# Redesigning a minibinder for GrpE

The target is the nucleotide exchange factor GrpE from the Parcubacteria group, possibly just one domain of it.

Target sequence: MSEQFKGEKGPASENLEDQKHRELQEAMDEEDRIMREIDNVLASTQDKAEAEKIVLEKLAPLMDEAMKKSSEALRVWLDTMREASERERKELNDMEKDLGKE

Starting binder: DSDRRERYLREIKEILEEAIHYRDFFIVILLDIKDDDDDKRKELIKRIKEPKNALKQALREVKELMKRLDRDDDDDDDDD

Folding the sequences together gives this model.
């Protein structure tokens, strides 16, 4: 427990990228879990009409909600990655200007 | 730094491809259900198609970001 930190300073931007990446992975894992449950219900329920009703009324709304969460997490993650890439590119351009290239 | 971002992009590209596959599979499951009168079924298919389209757009954006971070001039990425 004495190794809580590695002596980092200002972890906000690094924390954000890791956080959004983890949130996206968790949302996709939840989708996978719900899809597996749908598959299990369809495969294991003897009455097909009952299985289809369970999927439509219970599991599909859960899948819809999980898909909304994953779509939001993806959009946020993409924005974070794009902003980081653009900031790095701008820093490189500023360094080239400083070197006086023509 | 750019290596780390490229790794993240490649990981998310694989996740997106898998997520699109699951949505295609789920649409097939819903279409196989023989309940044409159910407004919930139709609404769910519509709700799945919208996120699927968003995922495809996101995959395209990821490929564009990978292109910008790569030194290689790949004009067409056929990768599954």

Every structure and binding outcome here is a computed prediction, not a measurement.

## Round 1: Y8W/L9M/I12N

Q: The binder's Tyr8 hydrogen-bonds to target Asp18, while its Leu9 and Ile12 lean on target Trp77. True or false: Y8W/L9M/I12N is predicted to favor binding over the starting design.

A: False; predicted binding is essentially unaffected. Trp8 loses that hydrogen bond but reaches Trp77, Met9 leaves Trp77, and Asn12 hydrogen-bonds to target His21. Gains and losses may cancel, and the starting design remains the running best.

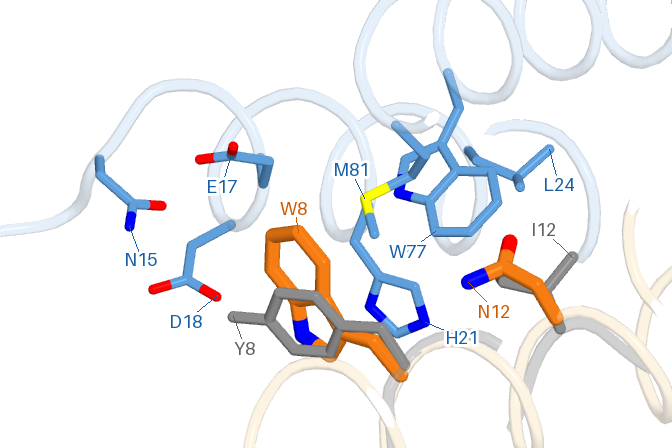
Y8W and I12N near target Asp18, His21 and Trp77, with old side chains gray, new ones orange and target residues blue. In every panel, a dashed line is a polar contact in that particular model; the description keeps to bonds found in a majority of the models.

## Round 2: Y8L/L16F/L55F

Q: Binder Tyr8 also rests against target His21 and Met81. The binder's Leu16 contacts target Leu74, which its Leu55 only grazes. After Y8L/L16F/L55F, how well should it bind?

A: Probably less well than before. No reliable pose emerges, so the cause is uncertain. Leucine cannot make Tyr8's hydrogen bond, and the phenylalanines might crowd Leu74.

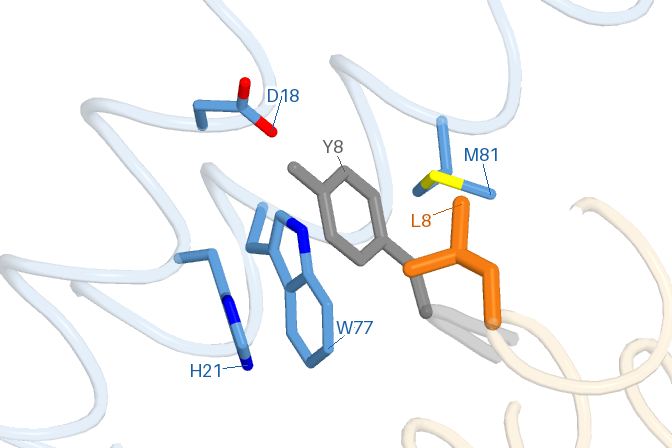
Y8L with target Asp18, His21, Trp77 and Met81.

## Round 3: R68E

Q: Binder Arg68 has no steady partner on the target. Were the binder to carry R68E, how would it be expected to fare?

A: Likely on par with the running best. Glu68 only brushes target Ser85 and Arg89, apparently too loosely for the charge reversal to matter.

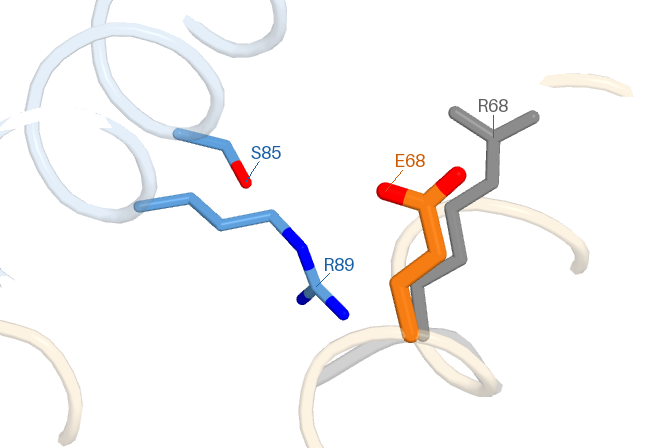
R68E with target Ser85 and Arg89.

## Round 4: I12F/Y22N/I33H

Q: Binder Ile12 contacts target His21, Leu24 and Trp77, Tyr22 hydrogen-bonds to target Asp32, and Ile33 lies against target Glu52 and Leu56. True or false: I12F/Y22N/I33H would cost the binder some predicted binding.

A: False; modelled binding is retained, without a gain. Phe12 trades His21 for target Leu74 and Leu78, Asn22 hydrogen-bonds to Glu31 and Asp32, and His33 to Glu52. These seem to be comparable ways of covering the surface.

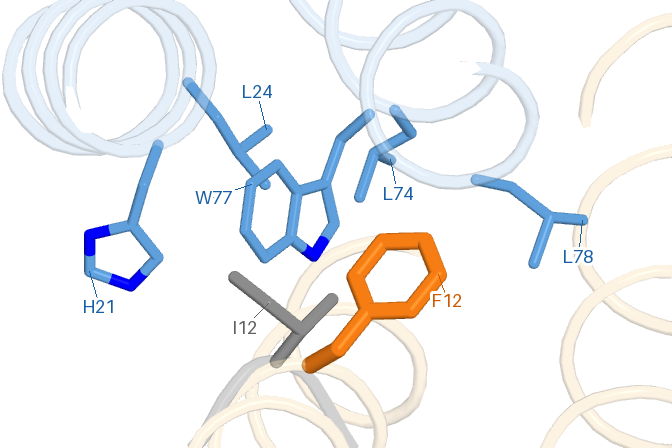
I12F among target His21, Leu24, Leu74, Trp77 and Leu78.

## Round 5: I15T

Q: Ile15, in the binder's first helix, sits against target Met28. Say whether I15T raises predicted binding.

A: It doesn't; the prediction is flat. Threonine, branched like isoleucine but smaller and more polar, still reaches Met28, which may be enough.

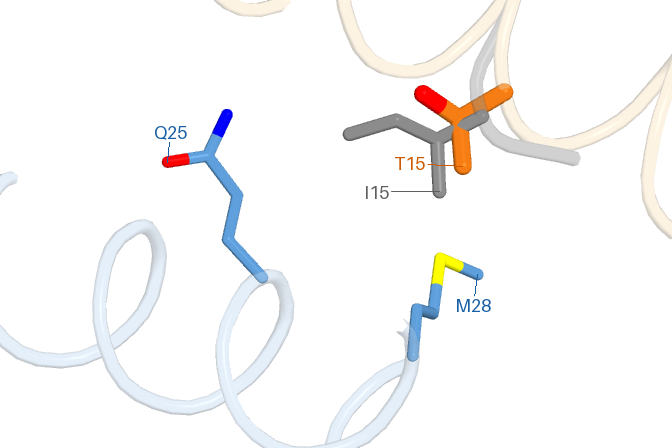
I15T beside target Gln25 and Met28.

## Round 6: L16D/L30I/D32H

Q: Binder Leu16 meets target Leu74, while binder Leu30 and Asp32 skim target Leu56 and Glu52, respectively. True or false: relative to the running best, L16D/L30I/D32H is expected to favor binding.

A: False; it strongly disfavors predicted binding, and no dependable pose is found. Asp16 is a plausible culprit, since burying a charge against leucine is costly, but its effect is not isolated.

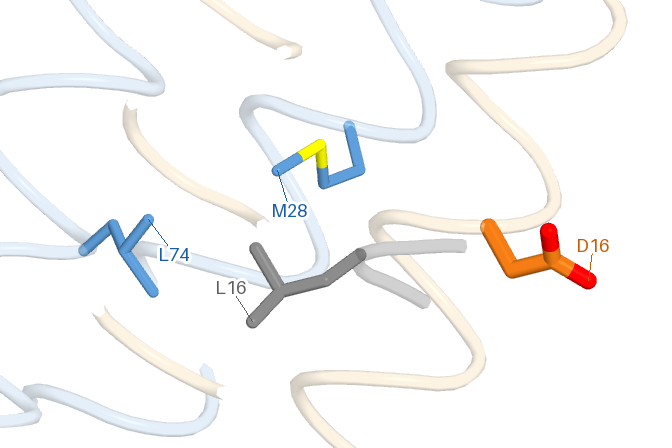
L16D near target Met28 and Leu74, with the variant overlaid on the earlier design's pose.

## Round 7: S2I/F25K/K34E

Q: Binder Ser2 has no lasting target contact, Phe25 grazes target Met35, and Lys34 grazes target Glu52. After S2I/F25K/K34E, how well should the binder bind?

A: Probably better than before, and this becomes the running best. Lys25 settles against Met35, while Ile2 and Glu34 remain largely uninvolved. Lysine offers a greasy stem and a positive tip near target Asp39, which may help, though the credit belongs to the set.

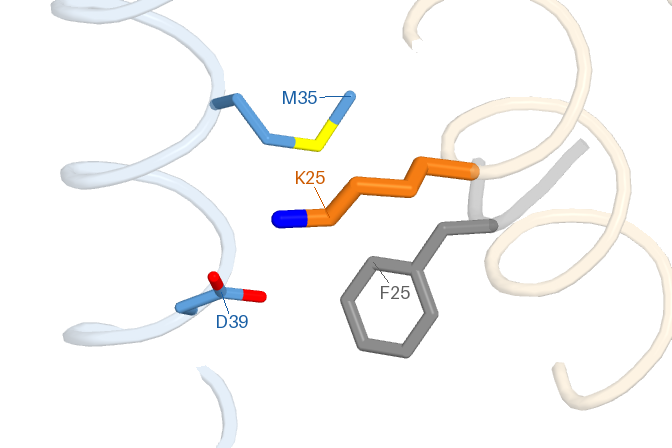
F25K beside target Met35 and Asp39.

## Round 8: F26L

Q: Binder Phe26 nestles among target Met35, Ile38, Ala60, Met63 and Met67. Were the binder to carry F26L, how would it be expected to fare?

A: Likely better than the running best, so Leu26 stays. It keeps only Met63 and Met67, while binder Tyr22 now also reaches Met63. Perhaps the smaller side chain lets the helices sit together more comfortably; its own contacts don't explain the gain.

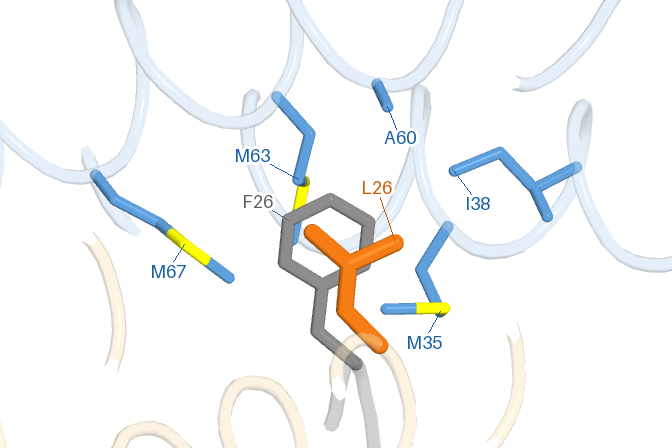
F26L among target Met35, Ile38, Ala60, Met63 and Met67.

## Round 9: R23D/L44A/E61A

Q: Binder Arg23 forms a salt bridge with target Glu31 and hydrogen-bonds to Ser70, Ser71 and the Met67 backbone. Binder Leu44 rests on target Asp64, and binder Glu61 pairs with target Arg82. True or false: R23D/L44A/E61A would cost predicted binding.

A: True, much of the predicted binding is lost. Asp23 puts a negative charge beside Glu31, Ala44 hardly reaches the target, and Ala61 loses its partner. Repulsion, missing salt bridges and thinner packing could all contribute.

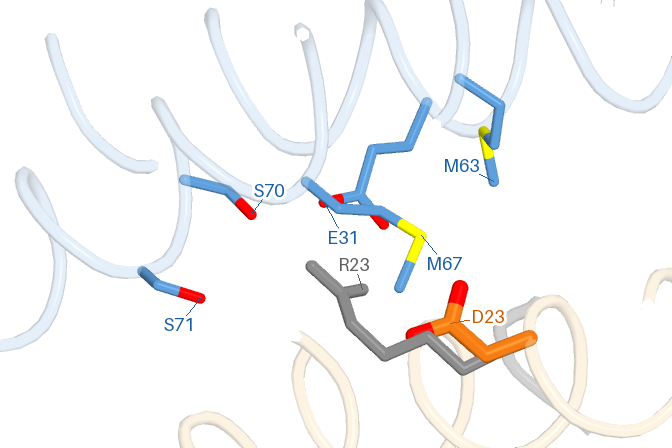
R23D with target Glu31, Met67, Ser70 and Ser71.

## Round 10: I15L/L16A/I33H

Q: Binder Ile15 now contacts target Leu24 and Met28, Leu16 meets target Leu74, and Ile33 meets target Glu52. Say whether I15L/L16A/I33H raises predicted binding.

A: It doesn't; it lowers it. Leu15 keeps the same partners and His33 hydrogen-bonds to Glu52, but Ala16 scarcely reaches Leu74. That gap is the likeliest cause, especially as His33 appeared in a neutral round earlier.

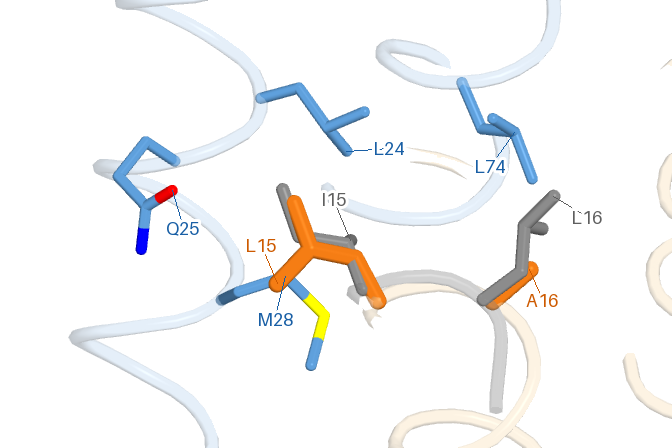
I15L and L16A with target Leu24, Met28 and Leu74.

## Round 11: R10K

Q: Binder Arg10 makes no consistent contact with the target. True or false: R10K is predicted to favor binding relative to the running best.

A: False; computed binding is about the same. Lys10 keeps the charge and likewise stays clear of the target, so the interface presumably doesn't notice.

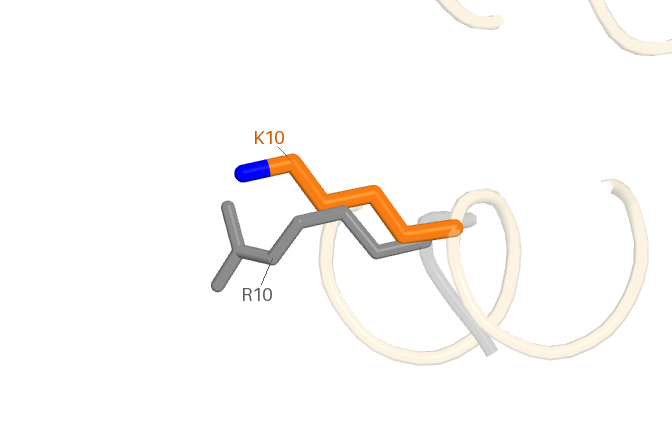
R10K, with no target residue near enough to draw.

## Round 12: I12M

Q: Binder Ile12 sits among target His21, Leu24 and Trp77. After I12M, how well should the binder bind?

A: Probably about as well as before. Met12 keeps Trp77 and swaps the others for target Leu78 and Met81. With asparagine and phenylalanine also appearing in neutral rounds, this position looks accommodating.

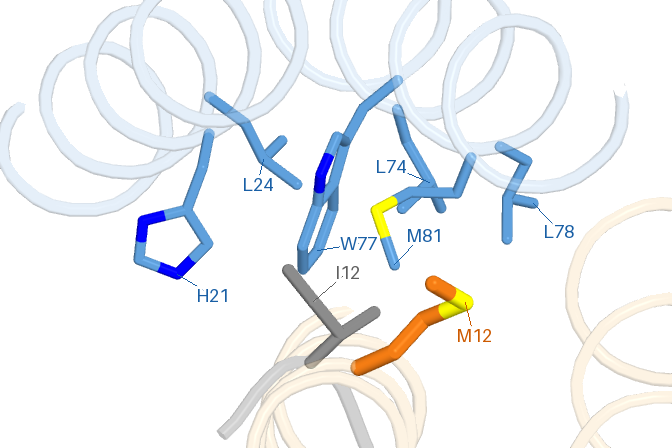
I12M among target His21, Leu24, Trp77, Leu78 and Met81.

## Round 13: Y22R

Q: Binder Tyr22 lies across target Met28, Glu31, Met35 and Met63 and hydrogen-bonds to Asp32. Were the binder to carry Y22R, how would it be expected to fare?

A: Likely better than the running best, which it replaces. Arg22 forms salt bridges with Glu31 and Asp32 while staying against Met35. Its positive charge probably suits this acidic patch better than neutral tyrosine or asparagine does.

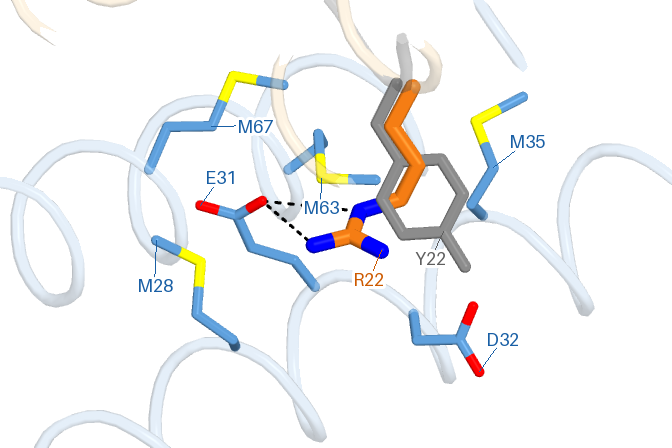
Y22R with target Met28, Glu31, Asp32 and Met35.

## Round 14: I15N/R68Y/D72Y

Q: Binder Ile15 rests on target Met28, Arg68 sits near the like-charged target Arg89, and Asp72 has no regular partner. True or false: I15N/R68Y/D72Y would cost predicted binding.

A: False; predicted binding holds level. Asn15 leaves Met28 to hydrogen-bond with target Gln25, Tyr68 hydrogen-bonds to Arg89, and Tyr72 stays free. New polar contacts may offset the lost packing.

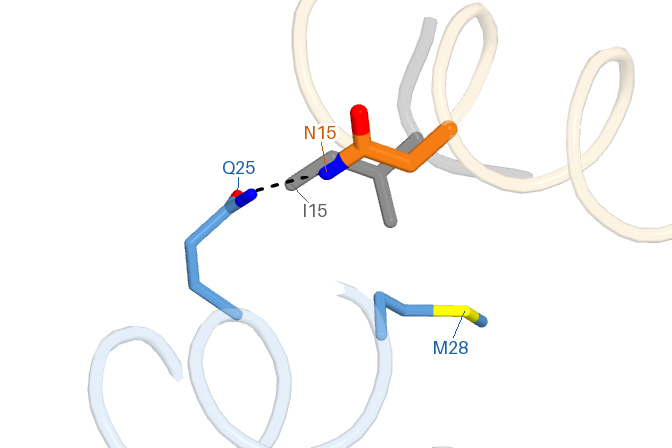
I15N beside target Gln25 and Met28.

## Round 15: R5N/K40L/A58G

Q: Binder Arg5 forms salt bridges with target Glu17 and Glu88, Lys40 brushes target Leu56 and Glu57, and Ala58 contacts target Leu74. Say whether R5N/K40L/A58G raises predicted binding.

A: It does, and all three carry forward. Asn5 gives up the salt bridges and touches only target Met81, Gly58 loosens from Leu74, and Leu40 settles onto Leu56. Binder Glu61 also picks up target Arg75. The leucine pairing or a subtle repositioning may outweigh the losses, but no replacement is tested alone.

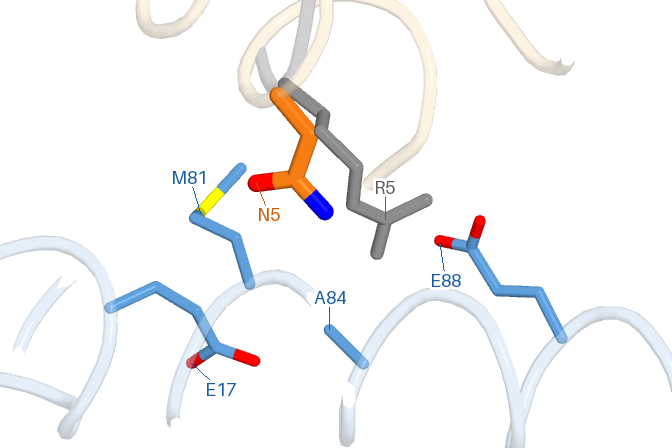
R5N with target Glu17, Met81, Ala84 and Glu88.

## Round 16: I33F

Q: Ile33, in the loop between the binder's helices, touches target Glu52. True or false: relative to the running best, I33F is expected to favor binding.

A: False; predicted binding hardly moves. Phe33 extends to target Leu42, Val55 and Leu56, yet the added contact brings no evident benefit.

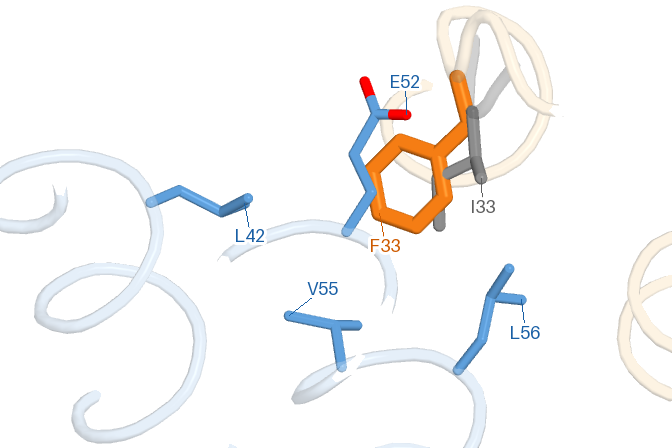
I33F among target Leu42, Glu52, Val55 and Leu56.

## Round 17: I33L/R68Y/L69N

Q: Binder Ile33 touches target Glu52, Arg68 is near target Arg89, and Leu69 skims target Ser85. After I33L/R68Y/L69N, how well should the binder bind?

A: Probably less well than before. Leu33 adds target Leu56, Tyr68 leans on Arg89, and Asn69 still skims Ser85. Binder Arg4 loses a salt bridge to target Glu17, but the contacts offer no clear explanation. Asparagine, a poor helix former, might unsettle the end of the second helix.

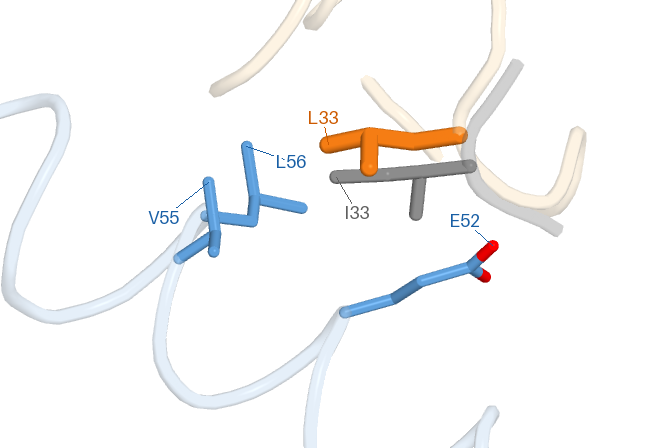
I33L with target Glu52, Val55 and Leu56.

## The resulting design

The overall best comes from round 15 and carries S2I/R5N/Y22R/F25K/F26L/K34E/K40L/A58G. It is predicted to bind far better than the starting design, with a confidently modelled interface.

Final binder: DIDRNERYLREIKEILEEAIHRRDKLIVILLDIEDDDDDLRKELIKRIKEPKNALKQGLREVKELMKRLDRDDDDDDDDD

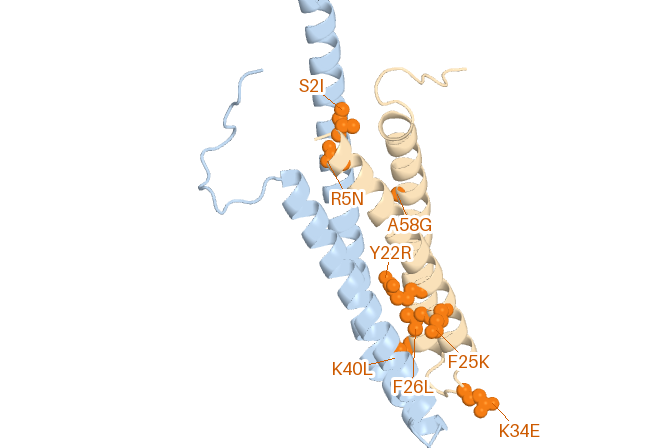
The final complex, with the target pale blue, the binder pale orange and side chains that differ from the start as orange spheres.

## What this target wants

The predictions favor long, positive side chains facing the target's acidic stretch. In the final model, binder Arg22 pairs with target Glu31 and Asp32, Arg23 with Glu31, and Lys25 with Asp39. Elsewhere, binder Arg4 pairs with target Glu17 and Asp18, Arg47 with Asp64, and Glu61 with Arg75 and Arg82.

They also favor medium-sized hydrophobic residues: binder Leu16 against target Leu74, Leu26 against Met63, Leu40 against Leu56, and Leu44 against Ala60 and Pro61. Only Arg22 and Leu26 show a predicted gain on their own. Binder positions 10, 12, 15, 33 and 68 accept some variation.

The predictions argue against replacing Leu16, or placing an acid at position 23 while trimming positions 44 and 61, though these warnings come from combined replacements. Bulk for its own sake is not rewarded either: phenylalanine adds no predicted binding at position 33 and does worse than leucine at 26.